Nanobody substitutions at a helical site on a DUF1476 protein

How does a binder cover exposed nonpolar side chains when charged ones lie all around them? This mostly helical site, on a DUF1476 domain-containing protein from Rhizobiaceae, mixes phenylalanines and valines with lysines, arginines and glutamates. Burying the first group is generally favorable, while burying the second costs hydration unless polar partners compensate. All structures and binding outcomes here come from computation, not experiment.

The target sequence: MTALKKRAQALENQFARQAEIQFKARVRGSKMVGRWAAYTMGLDDVEAYARTVAVKQVVEPHRLLEQLRQDFSSAGVAVSDADIDSRIHQFIEQATDEIFAGQ

The starting nanobody, 120 residues long: QVQLVETGGGLVQAGGSLRLSCAASGNTFGVFMMGWFRQAPGKQRELVAAILSNGITGYADSVKGRFTISRDNTKGSVYLQMNSLKPEDTAVYYCAAFKETPGDGVDIYWGRGTQVTVSS

Co-folded model of the target and the binder:
Amino acid sequence: MTALKKRAQALENQFARQAEIQFKARVRGSKMVGRWAAYTMGLDDVEAYARTVAVKQVVEPHRLLEQLRQDFSSAGVAVSDADIDSRIHQFIEQATDEIFAGQ
Amino acid sequence: QVQLVETGGGLVQAGGSLRLSCAASGNTFGVFMMGWFRQAPGKQRELVAAILSNGITGYADSVKGRFTISRDNTKGSVYLQMNSLKPEDTAVYYCAAFKETPGDGVDIYWGRGTQVTVSS
């Protein structure tokens, strides 16, 4: 195995670790968003809802705000797009900070 | 510990199909989501598709309509059906399991990966 191949493997390992940290933060943060939304709507199974929000955020983050707006509207709860957007950013930043602090 | 083993990769012509399989073993209690990631040489690992334990799925825009994620609850296996493959889909595909841990923690377990090569 050449030195170039060993260096390339090291870089790929670093990218994998960075991706893992990012996805942990996104999952943890989007669960926080989901819990906030579930409590606001008065849903019975808060954690089940939080898991659906985590999947949405991780796979289709650009559609999370739209999904939350639709869920709030269906529950008859008034929450503005600006407030939803603010909560999404706030909780993902908080989760990111918490993961780095726990390192 | 969750152990993940991917199979089904290989070389395929553009427009072709492949089906990836992922077998999960070990302590899978608390695994709430499984997914497929891919990583091309020199690029970041990206999420392709994910499935919740209750069957809800999600897909990256680049694969929607072409890829289908599914699971066999009896076997604990997760599959990725990849149709209409393009050279851009060439990557190592990794199975991943997301496990809830105490204190609102999440652990991610990765398989070794399986190579998918799509030739023009």
């Amino acid at each position: 195995m050449t030195a170039l191949k060993k260096r390339a493997q090291a870089l790929e390992n670093q990218f994998a670790r960075q991706a893992e940290i990012q996805f942990k933060a996104r999952v943890r943060g989007s669960k926080m968003v989901g819990r906030w939304a579930a409590y606001t709507m008065g849903l019975d199974d808060v954690e089940a809802y939080a898991r659906t929000v985590a999947v949405k955020q991780v796979v289709e983050p650009h559609r999370l705000l739209e999904q939350l707006r639709q869920d709030f509207s269906s529950a008859g709860v008034a929450v503005s797009d600006a407030d939803i957007d603010s909560r999404i950013h706030q909780f993902i930043e908080q989760a990111t900070d918490e993961i780095f602090a726990g390192q | 510990q969750v152990q993940l083993v991917e199979t089904g990769g290989g070389l395929v012509q553009a427009g072709g199909s492949l089906r990836l399989s992922c077998a999960a073993s070990g302590n899978t209690f608390g695994v709430f989501m499984m997914g497929w990631f891919r990583q091309a040489p020199g690029k970041q690992r990206e999420l392709v598709a994910a499935i919740l334990s209750n069957g809800i799925t999600g897909y990256a825009d680049s694969v929607k309509g072409r890829f289908t994620i599914s699971r066999d609850n009896t076997k604990g296996s997760v599959y990725l059906q990849m149709n209409s493959l393009k050279p851009e889909d060439t990557a190592v595909y990794y199975c991943a399991a997301f496990k809830e841990t105490p204190g609102d923690g999440v652990d991610i377990y990765w398989g070794r990966g399986t190579q998918v090569t799509v030739s023009s």

Numbering runs sequentially along each chain and follows no antibody scheme. Substitutions are always in the binder, whose three variable loops are CDR1, CDR2 and CDR3. Each variant is made from, and compared with, the incumbent: the best design so far, initially the starting nanobody.

1. True or false: p.Gly58Leu in CDR2 is predicted to favor binding. False; it is predicted to disfavor binding strongly. The binder's Gly58 only grazes target Val55 and Val59, and with leucine the complex cannot be modelled reliably. Nearby valines might seem to invite a hydrophobic partner, but there may be too little room for one this large.

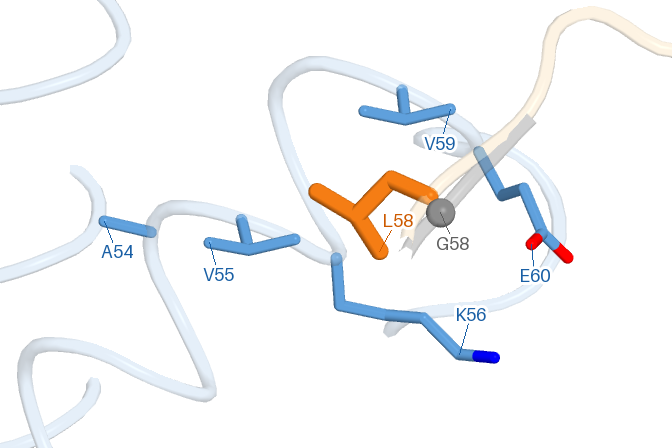
The p.Gly58Leu variant is laid onto the earlier design's pose near target Val55, Val59 and Glu60, with the old residue gray, the new one orange and the target's residues blue. The close-ups each come from a single predicted structure, whose polar contacts are dashed; some don't hold up in repeat predictions, and the text doesn't count them.

2. Would dropping the pair p.Leu52Trp and p.Ile108Val from the panel mean missing a better binder? No; predicted binding declines steeply. In CDR2, Leu52 rests against target Arg51, Thr52 and Val55, while Ile108 in CDR3 covers target Glu20, Phe23 and Lys24. The variant has no dependable placement. Crowding by tryptophan or lost coverage with valine could be responsible, and the pair cannot separate them.

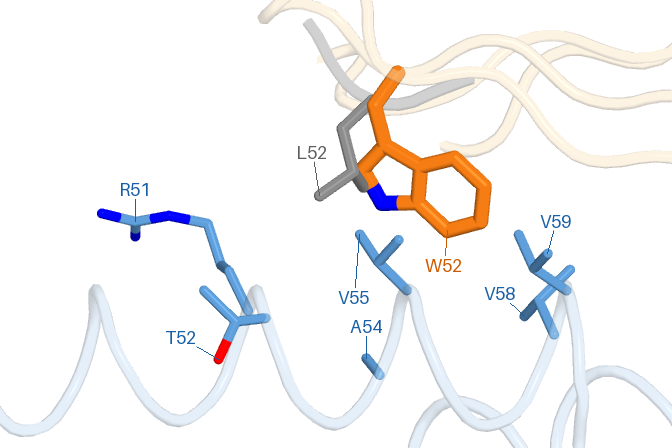
The p.Leu52Trp substitution is shown with target Arg51, Thr52 and Val55.

3. Which way is p.Asp104Arg in CDR3 expected to shift affinity? Downward. Asp104 forms a salt bridge with target Arg35 and a backbone hydrogen bond to target Arg28. The new arginine merely brushes target Arg28, and the binder's Gly103 loses its own backbone bond to that residue. A positive charge plausibly fits poorly beside two target arginines.

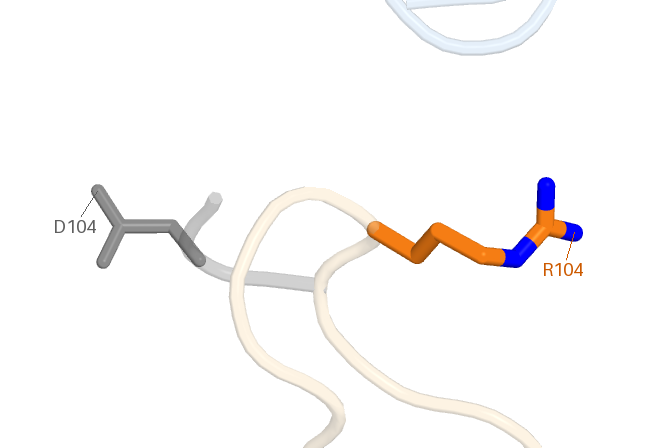
The p.Asp104Arg site is shown with the old binder laid onto the new pose and no target residue close enough to draw.

4. True or false: p.Asp104Gly should favor binding in the model. True, and this variant becomes the incumbent. Glycine gives up the salt bridge with target Arg35 but keeps the backbone bond to target Arg28, and the binder's Met33 gains contact with target Val58. An exposed salt bridge can be worth little, and glycine's flexibility may let CDR3 settle more comfortably.

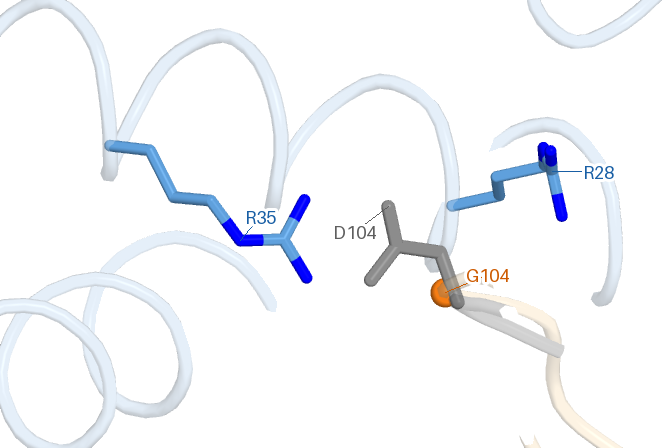
The p.Asp104Gly substitution is shown with target Arg28 and Arg35.

5. Would leaving out p.Glu100Ser in CDR3 mean overlooking an improvement? No; computed binding falls sharply. Glu100 forms salt bridges with target Lys31 and Arg51, despite the like charge of nearby target Glu47. Short, neutral serine retains only a glancing contact with target Lys31. The binder's Phe98 picks up target Phe23, but that apparently cannot make up for the lost charge pairing.

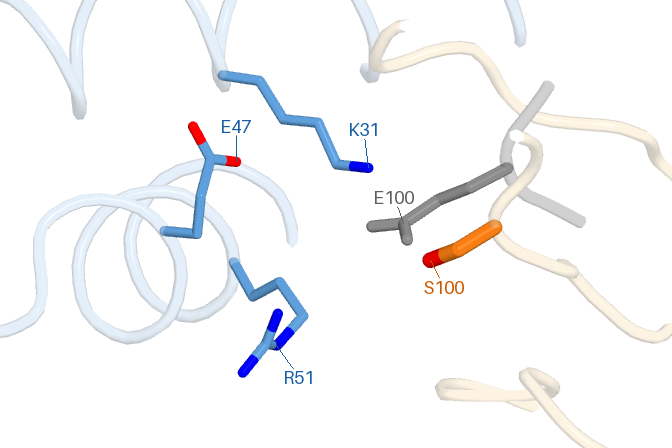
The p.Glu100Ser substitution is shown with target Lys31, Glu47 and Arg51.

6. In which direction does p.Tyr59Trp in CDR2 move predicted affinity? It moves it down. Tyr59 lightly touches target Val59 and Glu60, and tryptophan just skims the valine. The binder's framework Lys64 loses its salt bridge with target Glu60, although two like-charge approaches also disappear. The larger ring may disturb this edge of the interface without burying anything useful.

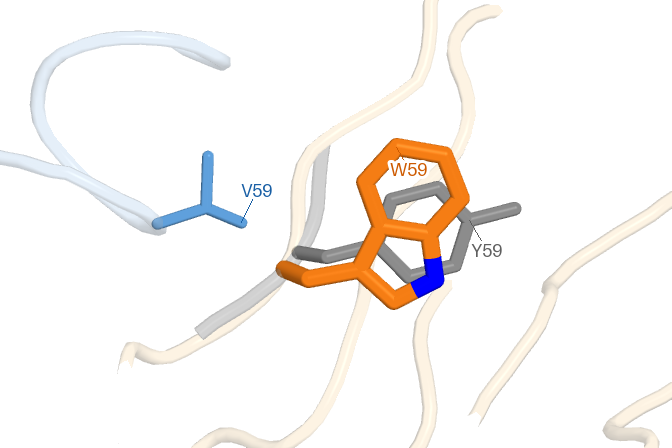
The p.Tyr59Trp substitution is shown with target Val59.

7. True or false: p.Phe98Met in CDR3 is expected to strengthen binding. False; it is expected to weaken binding greatly. Phe98 lies against target Val27, whereas methionine meets target Phe23, which the binder's Leu47 no longer contacts. New hydrogen bonds, from binder Gln39 to the backbone of target Glu12 and from binder Trp110 to target Glu20, do not compensate. A rigid ring seems to fill this space better than a flexible chain.

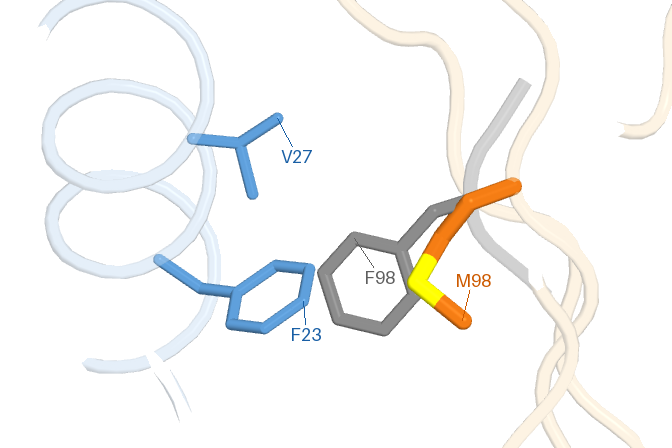
The p.Phe98Met substitution is shown with target Phe23 and Val27.

8. Would skipping p.Phe98Pro with p.Gly104Arg, both in CDR3, forfeit a better binder? No; the prediction is far weaker binding. The incumbent's contacts here, Phe98 with target Val27 and the Gly104 backbone with target Arg28, give way to an uncertain binding arrangement. Proline removes the ring and constrains the backbone, while arginine has already fared poorly at position 104. Either could contribute.

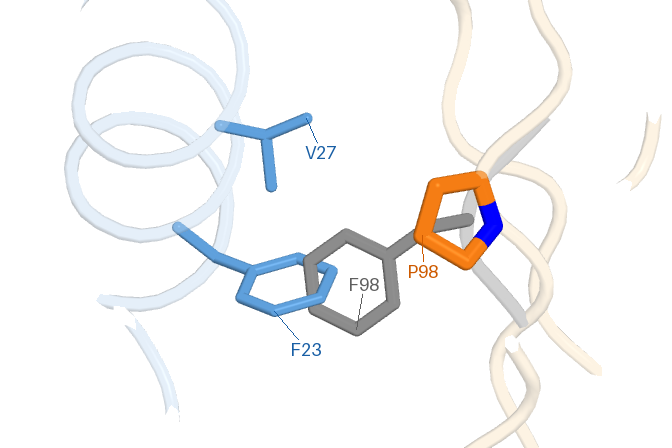
The p.Phe98Pro substitution is shown with target Phe23 and Val27.

9. Where does p.Glu100Asp send affinity in the model? Steeply downward. Aspartate keeps both salt bridges, to target Lys31 and Arg51, and avoids target Glu47. Elsewhere, however, binder Met33, Gln44 and Arg45 lose target Val58, Phe15 and Ala16, respectively. The shorter side chain may pull the binder out of position to reach its partners, which suggests that length matters as well as charge.

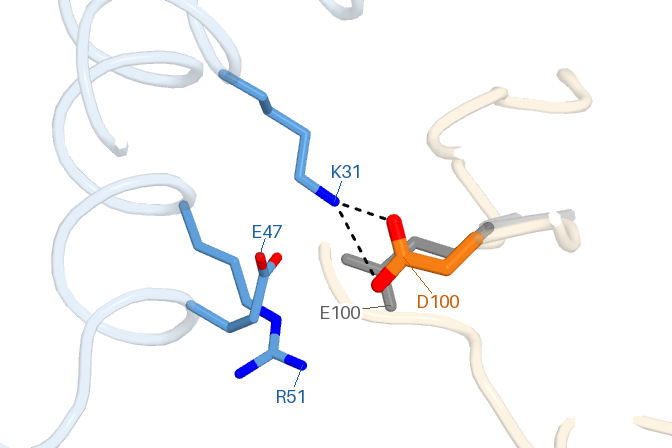
The p.Glu100Asp substitution is shown with target Lys31, Glu47 and Arg51.

10. True or false: p.Asp107Asn in CDR3 improves predicted binding. False; predicted binding is about the same, and the incumbent stays. Aspartate and asparagine both make only marginal contact with target Lys24. With no salt bridge to lose, removing the charge seems to cost little.

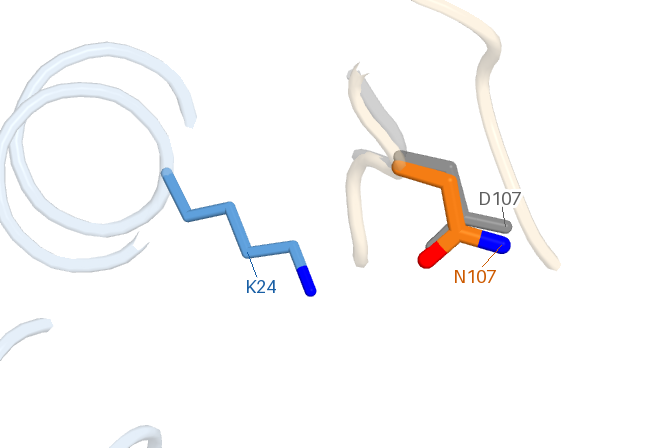
The p.Asp107Asn substitution is shown with target Lys24.

11. Would discarding p.Gly104Gln with p.Ile108Tyr mean losing a stronger candidate? No; modelled binding is much poorer. Gly104 bonds through its backbone to target Arg28, and Ile108 sits against target Glu20, Phe23 and Lys24, but the variant cannot be placed with any certainty. Both substitutions add bulk to CDR3, and neither can be blamed individually.

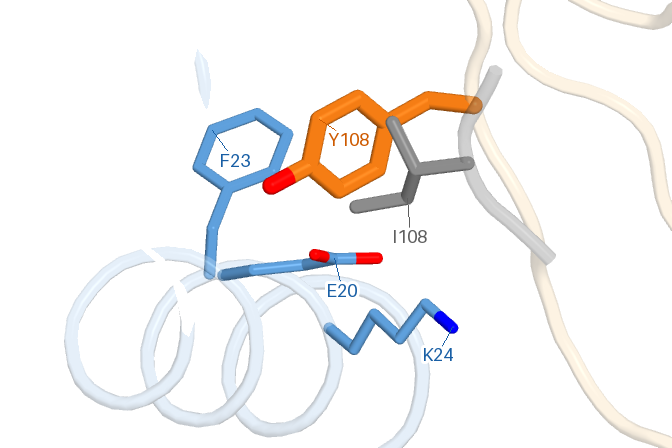
The p.Ile108Tyr substitution is shown with target Glu20, Phe23 and Lys24.

12. How is affinity expected to respond to p.Met33Leu in CDR1? It is expected to drop a long way. Met33 spans target Val55 and Val58, whereas leucine reaches only the first. Binder Phe98 gains target Phe23, but framework Gln44, Arg45 and Leu47 lose target Phe15, Ala16 and Phe23, respectively. Methionine's long, unbranched chain probably matters as much as its hydrophobicity.

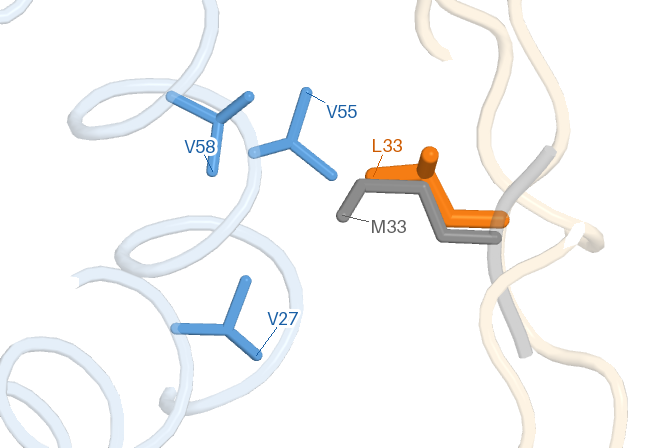
The p.Met33Leu substitution is shown with target Val27, Val55 and Val58.

13. True or false: p.Phe32Trp in CDR1 is computed to favor binding. False; the computation shows a large decline. Phe32 leans on target Arg51. Tryptophan keeps that contact and also lies against target Val27, while binder Trp110 gains a hydrogen bond to target Glu20. Yet the binder's hold on target Val58, Phe15 and Ala16 slips, as though the bigger ring tilts it.

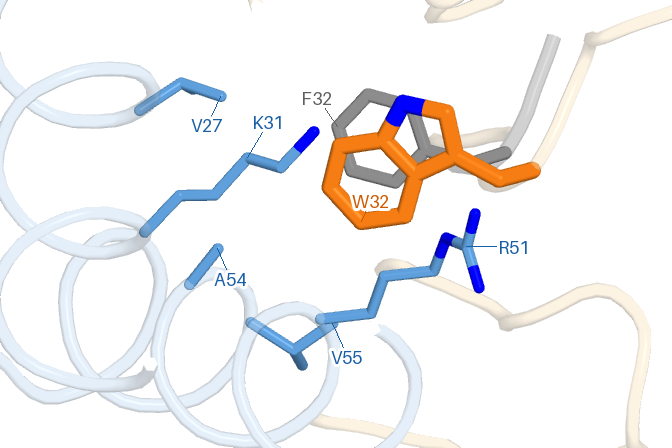
The p.Phe32Trp substitution is shown with target Val27, Lys31 and Arg51.

14. Would omitting p.Ile108Leu mean missing a better binder? Yes; it is predicted to bind better and becomes the incumbent, retaining Gly104. Leucine keeps isoleucine's contacts with target Glu20 and Lys24 but leaves target Phe23, which binder Phe98 now meets. Moving the branch point may let these neighbors fit together better. The new Phe98 contact is not a full explanation, since it also appears in poorer variants.

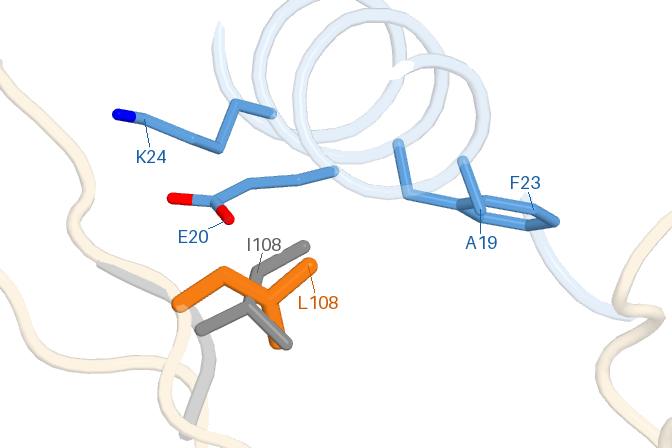
The p.Ile108Leu substitution is shown with target Glu20, Phe23 and Lys24.

15. Which way do p.Gly58Ser and p.Gly105Leu together shift predicted affinity? Neither way appreciably, so neither is carried forward. Ser58 nestles against target Val55 and Val59 and hydrogen-bonds to target Glu60. In CDR3, Leu105 hardly touches target Arg28, like the glycine before it. Binder Glu100 closes against target Lys31, but other contacts fade, including Phe32 with target Val27 and Gln44 with target Phe15. Gains and losses may cancel.

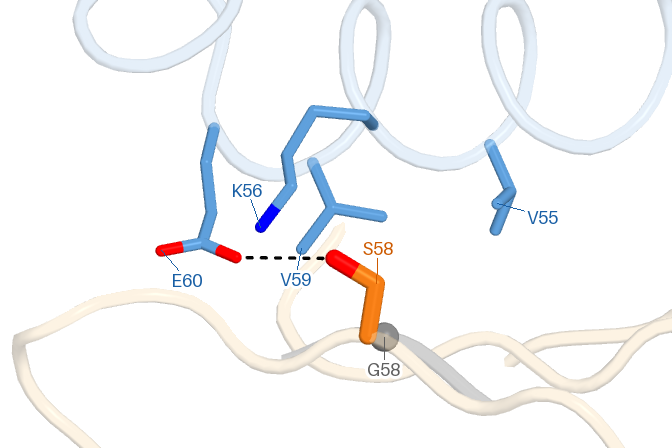
The p.Gly58Ser substitution is shown with target Val55, Val59 and Glu60.

16. True or false: p.Phe98Trp is predicted to help binding. False; it is predicted to hurt considerably. Both rings contact target Phe23 and Val27, and with tryptophan the rest of CDR3 even gains contacts. CDR1 pays, however: Phe32 loses target Val27 and Arg51, and Met33 loses target Val55. The extra bulk probably wedges that loop away.

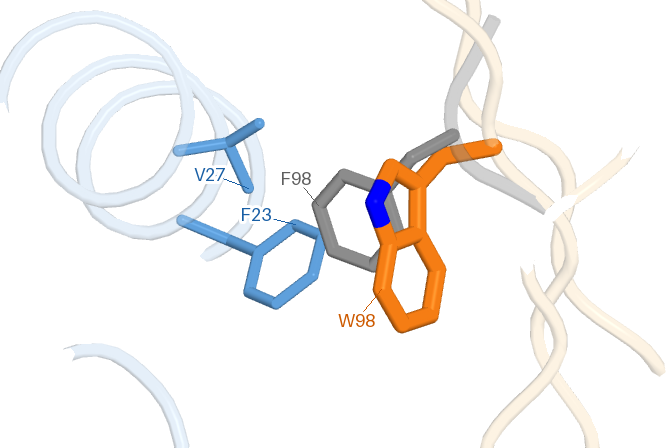
The p.Phe98Trp substitution is shown with target Phe23 and Val27.

17. Would setting aside p.Ser53Thr in CDR2 mean passing over an improvement? No; expected binding is far weaker. Neither residue touches the target consistently, yet the binder shifts. Its Phe32 loses target Val27 and Arg51, and its Met33 loses target Val58, while new contacts form elsewhere. Direct contacts at position 53 do not explain this, though the added methyl group might alter the loop's shape.

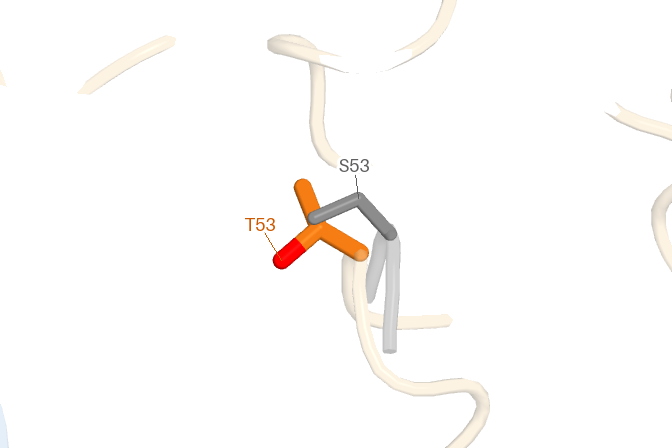
The p.Ser53Thr site is shown with the old binder laid onto the new pose and no target residue close enough to draw.

18. In which direction do p.Phe29Ser and p.Gly58Ser together move computed affinity? Upward, and both pass into the new incumbent. Position 29 in CDR1 makes no lasting target contact as either residue. Ser58 again turns glycine's faint touch on target Val55 and Val59 into close contact and hydrogen-bonds to target Glu60. Binder Glu100 draws against target Lys31, while minor contacts with target Ala19 and Glu60 lapse. Small, polar serine appears to suit position 58, but neither substitution is tested alone, so the credit belongs to the pair.

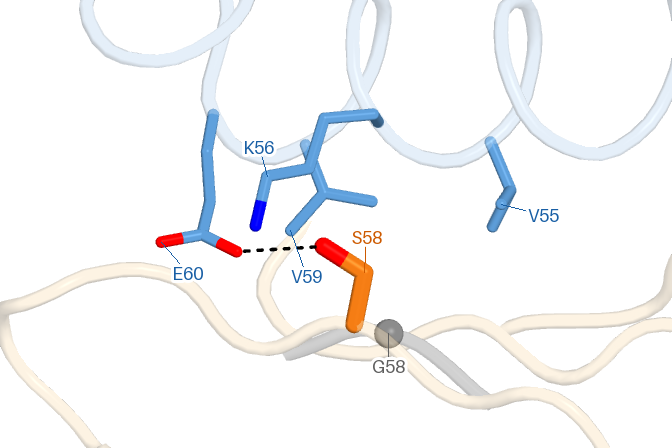
The p.Gly58Ser substitution is shown with target Val55, Lys56, Val59 and Glu60.

19. True or false: p.Met33Phe should favor binding in the model. False; modelled binding weakens. Phenylalanine keeps target Val55 but trades target Val58 for Val27. As with leucine here, binder Gln44, Arg45 and Leu47 lose target Phe15, Ala16 and Phe23. This again suggests that a slender, flexible chain lets the rest of the binder seat properly.

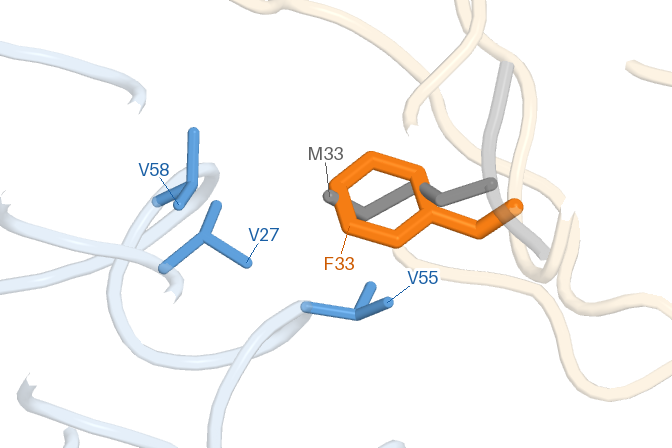
The p.Met33Phe substitution is shown with target Val27, Val55 and Val58.

The best design overall is variant 18, which carries p.Phe29Ser, p.Gly58Ser, p.Asp104Gly and p.Ile108Leu. It is predicted to bind far better than the starting nanobody, and its interface is modelled with confidence.

Its sequence: QVQLVETGGGLVQAGGSLRLSCAASGNTSGVFMMGWFRQAPGKQRELVAAILSNGITSYADSVKGRFTISRDNTKGSVYLQMNSLKPEDTAVYYCAAFKETPGGGVDLYWGRGTQVTVSS

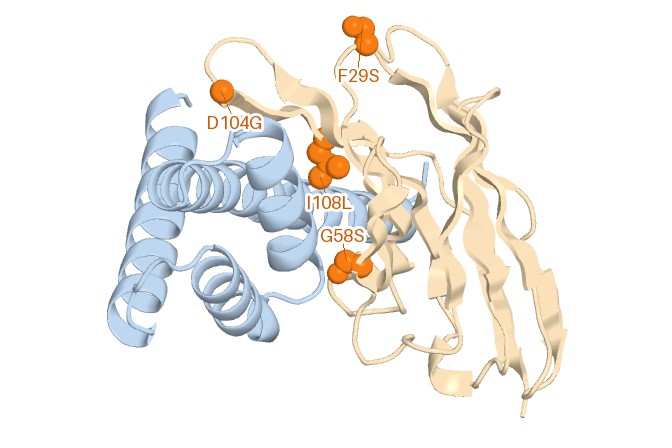
The final complex is shown with the target pale blue, the binder pale orange and the side chains that differ from the start as orange spheres.

What does this target want from a binder? The predictions favor closely fitted hydrophobic side chains over target Phe23, Val27, Val55, Val58 and Val59. In the binder, that means phenylalanine at 98 and flexible methionine at 33, supported by Leu52 and framework Phe37 and Leu47. Phe32 lies along target Lys31 and Arg51, Leu108 along target Glu20 and Lys24, and framework Gln39, Gln44, Arg45 and Trp110 cover the stretch from target Phe15 to Glu20.

Among the polar positions, the predictions favor full-length glutamate at binder position 100, bridging target Lys31 and Arg51. They accommodate serine at 58 beside target Glu60 and prefer glycine at 104, although its backbone bond to target Arg28 is absent from the final model. They disfavor arginine at 104, leucine at 58, threonine at 53, and tryptophan at 32, 59 or 98. Above all, they argue against any local gain that loosens the fit across the rest of the site.